A tryptophan, large and flat, projects from one helix of the target, an HxlR-type helix-turn-helix protein from Alphaproteobacteria. Around it lies a mostly nonpolar site built from helices and a short loop.

Target sequence: MRYAAGIFGDKWCFILLRDILLHGKRYYGEFLTSEEKISTNILANRLAHLEQTGMLTRHVDAQKKSKVFYLPTAKARALLPAFLNIMVWSTEHDAQTEAPDSFAKAMQQDPIKTVEYYQRQIDAADARCHSTSNS

Starting binder: SSFKERFAKVVEEFLKENPGLPEEYKEAVDALADIFFGGGDDDDDDDDDDDDDDDDDDDDDDDDDISFEMFLAGLAGLLQYVKALRS

Predicted structure:
């Protein structure tokens, strides 16, 4: 699939935001487990870019010292409907995409409920991070 | 380039059609464009070494079209969601 090989080199920011918004990834090491297998050099560069553009905030874990995690900002969370519809587009354009059929139908039938479901998953993923300030 | 101009026109039309859009969604539109458009300044600069192959090296038309369609799908998702919230 030429699209995947060519675009992955340039579109790592999309992959990271997908993993943050849709898969609940927060800690640096979790991003290394994606099927696209991002290198540490690219990962560090793209996380820094997302921080600089106001999509993420970077934090040192309060309990697991030397561990770093990233939280999506309100700006990144506002992209959630866009990312969900891009995933629907992928299932319609590429039959080889492994996005669940139930996901695509949920987004088409009730986008507000679907977005709210993922917003709760984002809140849950944020809550699993060991922040130093209030709870 | 013409792709950058196409993105800019789509963003301008989107904002014109949605004048009451909350600020965070206006910023999200810009961020979406940056994801698909701003990160690729032709920094993989080794297109001189690609003579080991021989086939169709029209290397960018399909990728640019796919990126533009994905960007449009993202904008459509934002629009659908904002319209649903306002109804």
């Amino acid at each position: 699939m030429r699209y995947a090989a060519g675009i992955f080199g340039d579109k790592w920011c999309f992959i990271l935001l997908r993993d943050i918004l849709l898969h609940g990834k927060r800690y640096y090491g979790e991003f290394l487990t994606s099927e696209e297998k991002i290198s540490t050099n690219i990962l560090a560069n793209r996380l820094a870019h997302l921080e600089q553009t106001g999509m993420l905030t970077r934090h040192v874990d309060a309990q697991k010292k030397s561990k770093v995690f990233y939280l999506p900002t309100a700006k990144a969370r506002a992209l959630l409907p866009a990312f969900l519809n891009i995933m629907v587009w992928s299932t319609e354009h590429d039959a080889q995409t492994e996005a669940p059929d139930s996901f695509a139908k949920a987004m088409q039938q009730d986008p507000i409920k679907t977005v709210e479901y993922y917003q709760r998953q984002i809140d849950a993923a944020d809550a699993r991070c060991h922040s130093t300030s209030n709870s | 380039s013409s792709f950058k101009e196409r993105f800019a026109k789509v963003v301008e039309e989107f904002l014109k059609e949605n004048p009451g859009l909350p600020e965070e969604y206006k910023e999200a539109v810009d961020a979406l464009a940056d994801i698909f458009f701003g990160g690729g300044d032709d920094d993989d600069d080794d297109d001189d070494d690609d003579d080991d192959d021989d086939d169709d090296d029209d290397d960018d038309d399909d990728d640019d079209d796919i990126s533009f369609e994905m960007f449009l799908a993202g904008l459509a998702g934002l629009l659908q969601y904002v319209k649903a919230l306002r109804s």

That tryptophan is the target's Trp89. The binder's third helix lies against it and reaches to target Ile112, while the second covers target Phe14, Ala78 and Leu79. All structures and binding effects described here are inferred by computation, not observed. Each mutant carries replacements in the binder and is compared with the current lead, initially the starting design.

## Mutant 1: positions 36 and 77

The Phe36Asn/Gly77Ser variant, modelled with the target, is seemingly a much weaker binder. Phe36, in helix 2, rests on target Phe14 and Ile86, while Gly77, in helix 3, grazes target Pro81 and Asn85. The mutant has no reliable placement. Asparagine plausibly suits the nonpolar patch poorly, though serine may also crowd its neighbours.

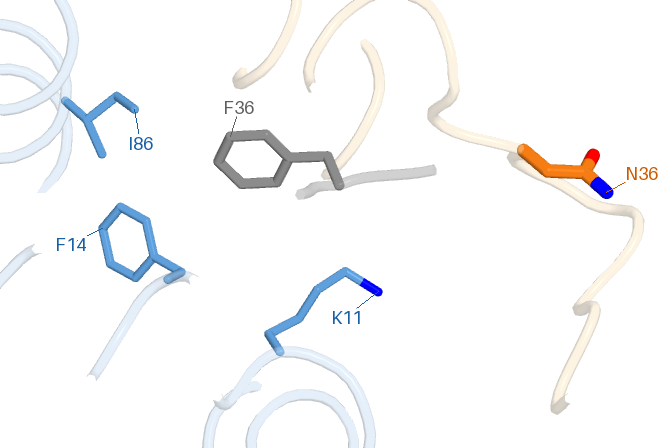
Phe36Asn, overlaid on the earlier pose, near target Lys11, Phe14 and Ile86, with the old side chain gray, the new orange and the target blue. Dashes in these pictures mark polar contacts in a single prediction; some don't hold up in repeat predictions, and the text doesn't count them.

## Mutant 2: positions 24 and 78

With Glu24Trp and Leu78Val, predicted binding is greatly diminished. Trp24 leans on target Ala78, which glutamate only brushed. In helix 3, the shorter Val78 keeps target Ala82 but loses Pro81. The binder shifts, perhaps from added bulk, lost reach or both.

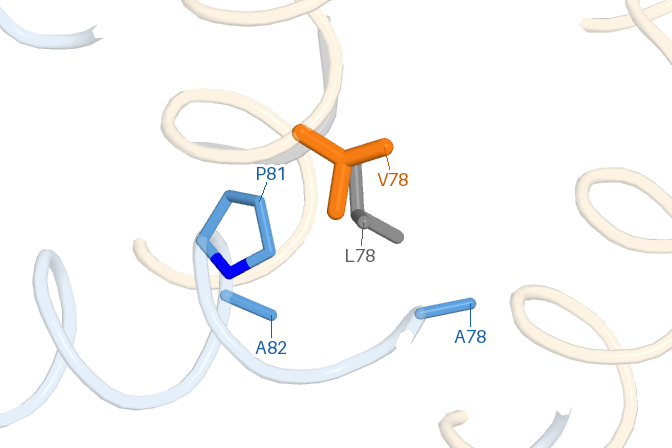
Leu78Val beside target Ala78, Pro81 and Ala82.

## Mutant 3: positions 63 and 67

Introduced together, Asp63Ser and Ser67Ile have little effect on computed binding. Both are marginal helix 3 positions: Ser63 gives up a faint contact with target Gly6, and Ile67, like serine, only skims target Ile7. Helix 2 loses some packing, apparently at little cost.

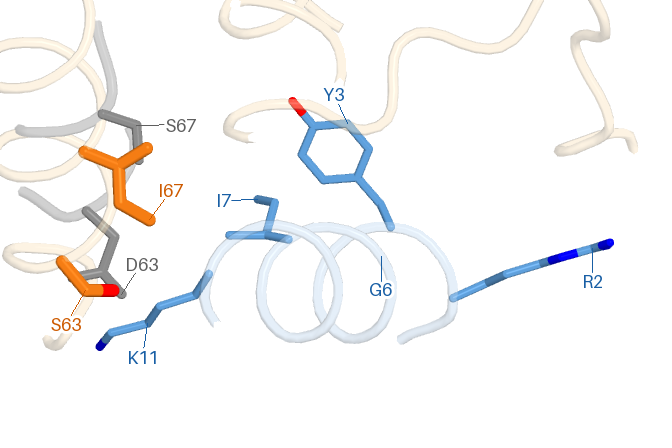
Ser67Ile and Asp63Ser near target Gly6, Ile7 and Lys11.

## Mutant 4: positions 64 and 69

The Asp64Val/Glu69Ser variant is predicted to bind better and becomes the current lead. Position 64 has no lasting target contact before or after, and Ser69 lies on target Trp89 as glutamate did. The contacts do not explain the gain, though shedding negative charge from a very acidic binder may help.

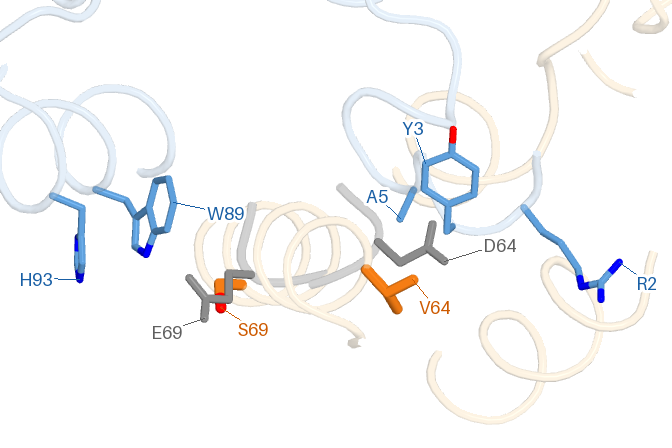
Glu69Ser and Asp64Val near target Tyr3, Trp89 and His93.

## Mutant 5: positions 28, 35 and 81

The modelled Ala28Trp/Ile35Tyr/Tyr81Arg variant appears to be a far weaker binder. In the lead, Ala28 fits against target Ala78 and Leu79, and Ile35 against target Phe14. Tyr81 covers target Pro81, Ile112 and Val115 and hydrogen-bonds to Gln119. With all of them altered, no dependable complex emerges, and the blame cannot be apportioned.

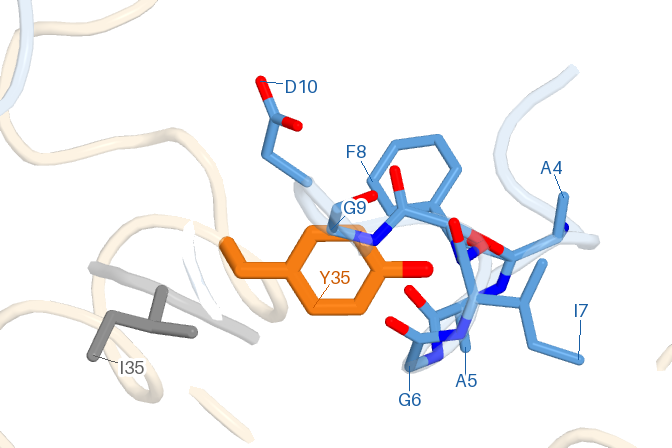
Ile35Tyr, overlaid on the earlier pose, beside target residues Ala4 to Asp10.

## Mutant 6: positions 24 and 28

For Glu24Arg with Ala28Arg, expected binding falls sharply. Arg24 loses touch with the target, and Arg28 keeps target Ala78 but not Leu79. The binder moves, and its Leu32 also leaves target Leu79. A long, charged chain probably cannot fit where alanine's methyl group sits.

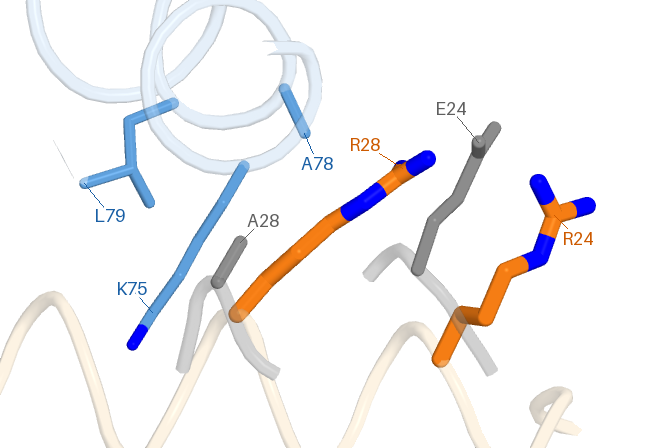
Ala28Arg and Glu24Arg near target Lys75, Ala78 and Leu79.

## Mutant 7: positions 49 and 85

In this binder, Asp49Gln and Leu85Met leave predicted binding about the same. Position 49, in the acidic loop, stays clear of the target. Met85, late in helix 3, meets target Ile112 as leucine did, one flexible nonpolar chain standing in for another.

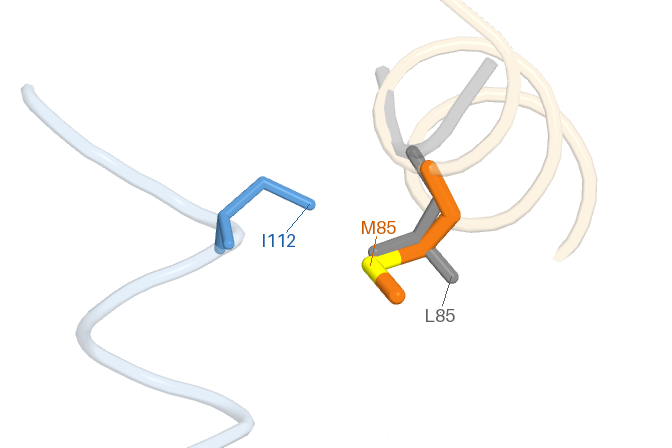
Leu85Met beside target Ile112.

## Mutant 8: positions 3 and 63

The Phe3Trp/Asp63Glu variant is expected to bind about equally well. Either ring at position 3, in helix 1, rests on target Phe8, and Glu63 stays peripheral. Binder Ser67 settles against target Ile7 and Phe8 without evident benefit.

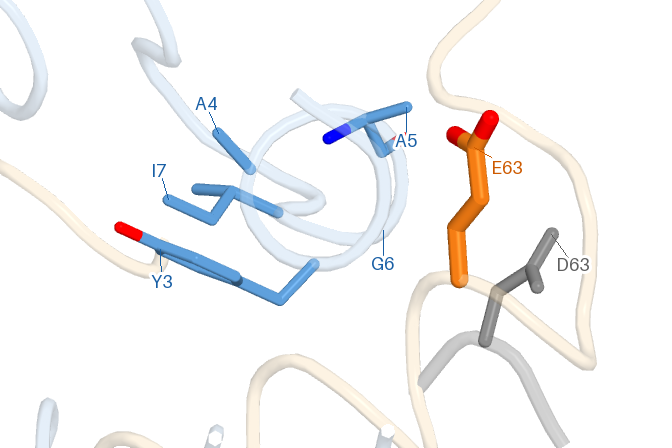
Asp63Glu near target residues Tyr3 to Ile7.

## Mutant 9: positions 37 and 78

Modelled in the complex, the Phe37Thr/Leu78Ile variant seems a stronger binder, and it becomes the current lead. Thr37 only grazes target Gly9, no longer Phe8. Ile78 holds target Ala82 and releases Pro81, as valine did, so that loss alone hardly explains mutant 2. Binder Ile66 and Met70 gain target Trp89 and Ile86 respectively, suggesting a better-seated helix 3.

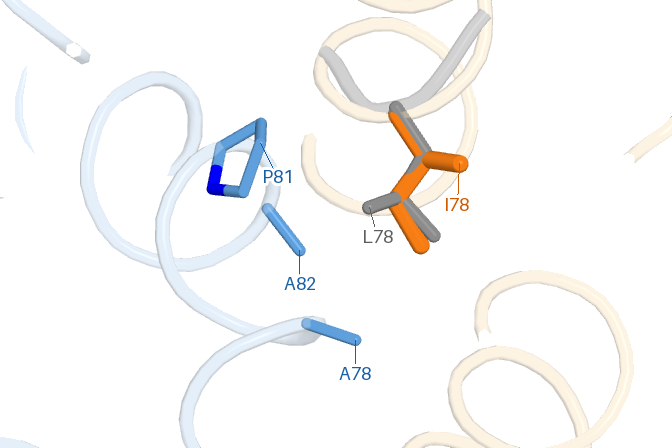
Leu78Ile beside target Ala78, Pro81 and Ala82.

## Mutant 10: positions 38 and 77

With Gly38Arg and Gly77Lys, computed binding is severely diminished, and no convincing pose remains. Gly38, in the loop, skirts target Gly9 and Asp10, while Gly77 skirts target Pro81, Ala82 and Asn85. Light contact by glycine need not mean spare room, and either long side chain could force the partners apart.

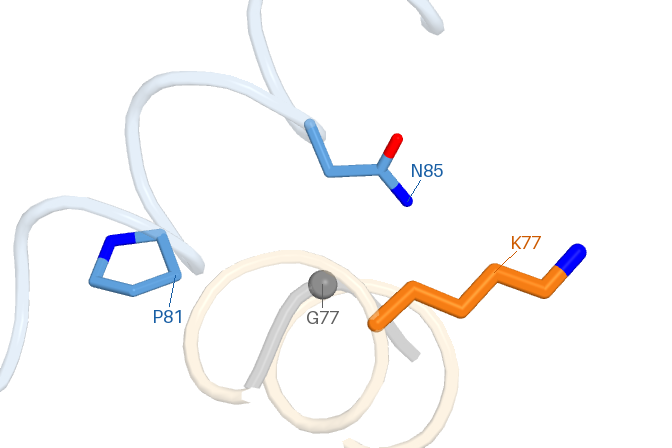
Gly77Lys, overlaid on the earlier pose, near target Pro81 and Asn85.

## Mutant 11: positions 25 and 36

Introducing Tyr25Phe and Phe36Met impairs predicted binding. Phe25 retains the contact with target Ala78. Met36 exchanges target Ile7 and Ile86 for Phe14, and binder Leu32 slips off target Ala82. Methionine, though nonpolar, may not span the patch as a ring does.

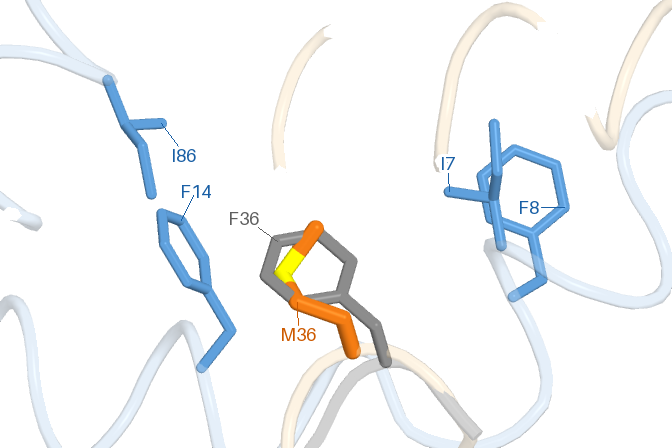
Phe36Met among target Ile7, Phe8, Phe14 and Ile86.

## Mutant 12: positions 3, 35 and 78

The Phe3Val/Ile35Arg/Ile78Phe variant is predicted to bind far worse and finds no trustworthy position. In the lead, Phe3 meets target Phe8, Ile35 target Phe14 and Leu17, and Ile78 target Ala82. Burying arginine among nonpolar residues is a likely penalty, but the other replacements may contribute.

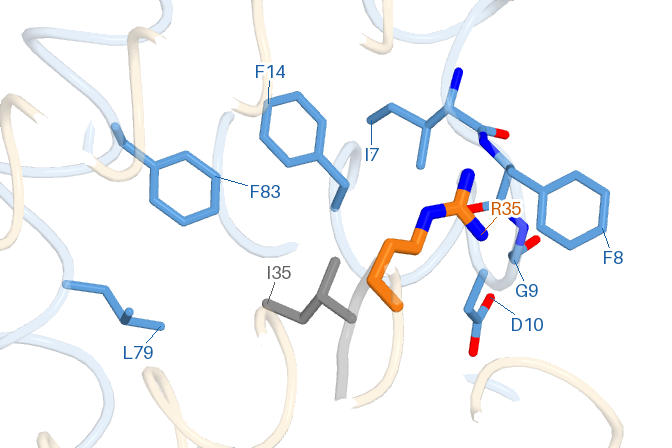
Ile35Arg, overlaid on the earlier pose, near target Asp10, Phe14 and Phe83.

## Mutant 13: positions 3 and 28

The Phe3Pro/Ala28Lys variant looks a much weaker binder in the model. Proline gives up target Phe8. Lys28, like arginine earlier, keeps target Ala78 but loses Leu79, and binder Tyr25 and Leu32 lose packing too. The repetition suggests that position 28 needs a small residue.

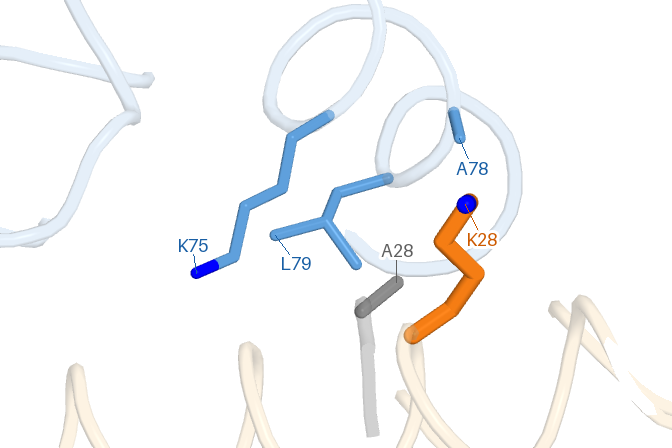
Ala28Lys near target Lys75, Ala78 and Leu79.

## Mutant 14: positions 66 and 80

With Ile66Tyr and Gln80Met, predicted binding is preserved. Tyr66 adds target Tyr3 to its contacts with Gly6 and Trp89, and Met80 reaches target Pro111. Binder Met70 leaves target Ile86, however, which may offset these additions.

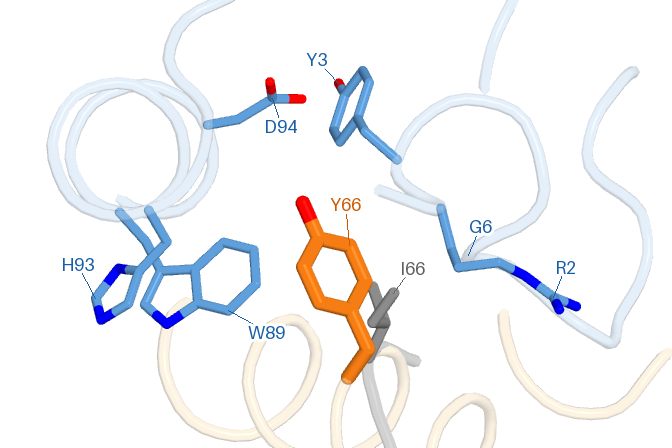
Ile66Tyr near target Tyr3, Gly6 and Trp89.

## Mutant 15: positions 64 and 84

Placed in the lead, Val64Asn and Ala84Val scarcely alter computed binding. Asn64 forfeits the contact that valine by now makes with target Phe8, while Val84 meets target Ile112 as alanine did. Helix 2 gains contacts around target Lys75 and Ala78, possibly in compensation.

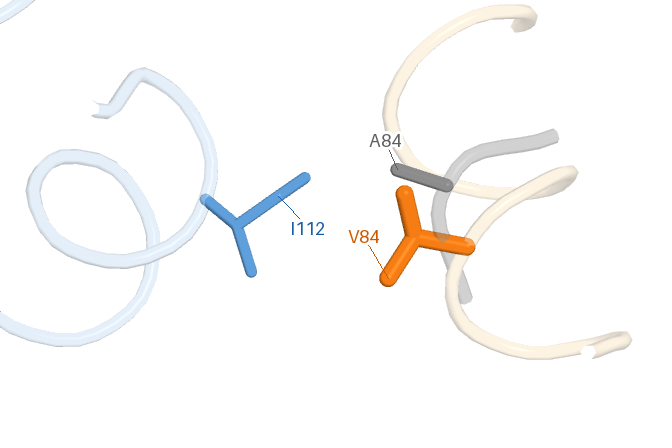
Ala84Val beside target Ile112.

## Mutant 16: positions 34 and 66

The Asp34Glu/Ile66Tyr variant is expected to bind about as well as the lead. Neither acid at position 34 holds a target contact. Tyr66 again reaches target Tyr3 without overall gain, so this edge seems to tolerate a ring without rewarding it.

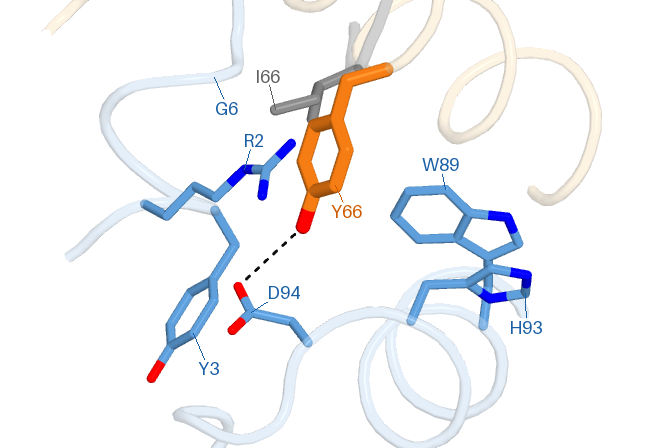
Ile66Tyr with target Tyr3, Gly6, Trp89 and His93.

## Mutant 17: positions 3, 59 and 87

The modelled Phe3Trp/Asp59Ala/Ser87Gln variant is seemingly a stronger binder and becomes the current lead. Trp3 keeps target Phe8, while positions 59 and 87 make no steady contact. Binder Glu24 and Glu27 gain packing, but Leu32, Ile35 and Met70 lose some. The cause is unclear, since Trp3 brought no gain in mutant 8, but removing another acid may matter.

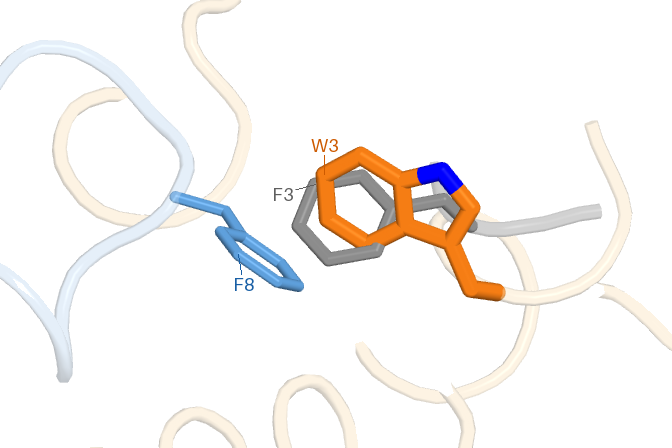
Phe3Trp beside target Phe8.

## Mutant 18: positions 31 and 73

For Ala31Gly with Ala73Leu, predicted binding drops steeply. Gly31 all but loses target Met55. Leu73 keeps target Trp89 and the backbone hydrogen bond to Asn85, yet the binder shifts, breaking the bond from its Tyr81 to target Gln119. Leucine may act as a wedge, and glycine may loosen helix 2.

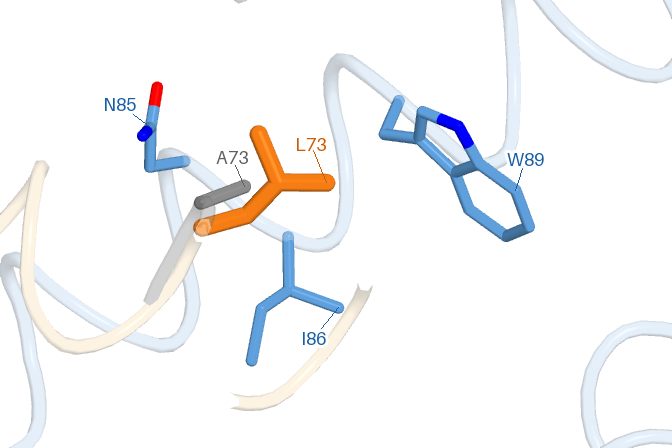
Ala73Leu near target Asn85, Ile86 and Trp89.

## Mutant 19: positions 36 and 67

When introduced together, Phe36Tyr and Ser67Asn impair computed binding. Tyr36 keeps target Ile86 but loses Ile7 and the backbone hydrogen bond to Gly9, while Asn67 remains marginal. The added hydroxyl probably sits poorly in this nonpolar recess.

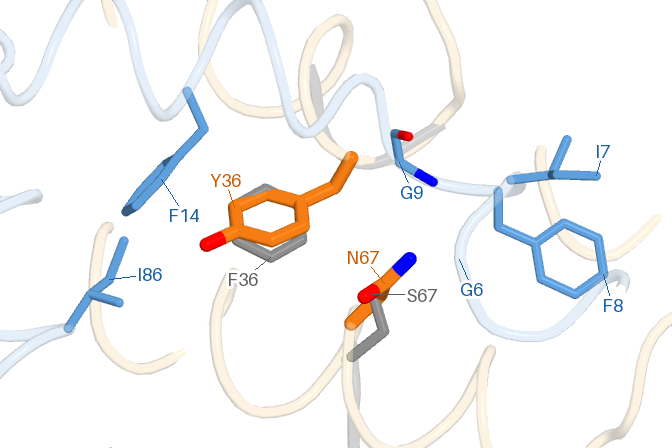
Phe36Tyr and Ser67Asn near target Ile7, Phe8, Gly9 and Ile86.

## The resulting design

The best design overall is mutant 17, carrying Phe3Trp, Phe37Thr, Asp59Ala, Asp64Val, Glu69Ser, Leu78Ile and Ser87Gln. It is predicted to bind far better than the start, with a confidently modelled interface.

Final binder: SSWKERFAKVVEEFLKENPGLPEEYKEAVDALADIFTGGGDDDDDDDDDDDDDDDDDDADDDDVDISFSMFLAGLAGILQYVKALRQ

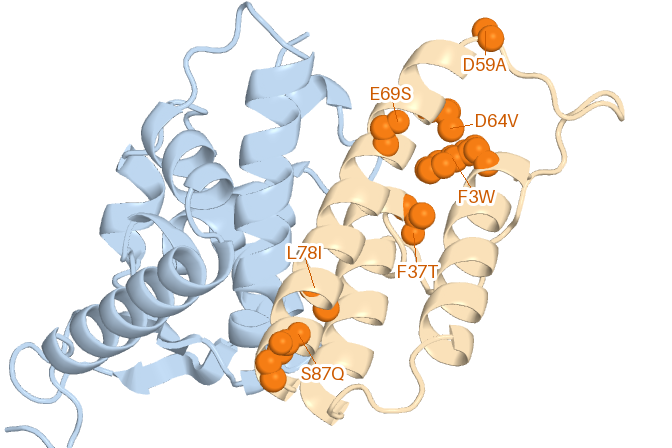
The final complex, with the target pale blue, the binder pale orange and side chains that differ from the start as orange spheres.

## What the target favors

Because replacements came in groups, single-position preferences remain inferences. The predictions favor a nonpolar face on helix 2: Ala28 against target Ala78 and Leu79, Ala31 against target Met55, Leu32 against target Leu79, Ile35 against target Phe14, and Phe36 against target Ile7 and Ile86. The backbone at 35 and 36 hydrogen-bonds to the target's loop. An aromatic ring at position 3 suits target Phe8.

On helix 3, they favor Ile66, Ser69, Met70 and a small Ala73 around target Trp89, glycine at 77, isoleucine at 78 against target Ala82, and Tyr81 on target Pro81, Ile112 and Val115, bonded to Gln119. Positions 63, 66, 84 and 85 are more forgiving. Trimming acidic residues accompanies some predicted gains, though not reliably. The models argue against enlarging positions 28, 73 and 77, putting polar or charged groups at 35, and replacing phenylalanine at 36, even with methionine or tyrosine.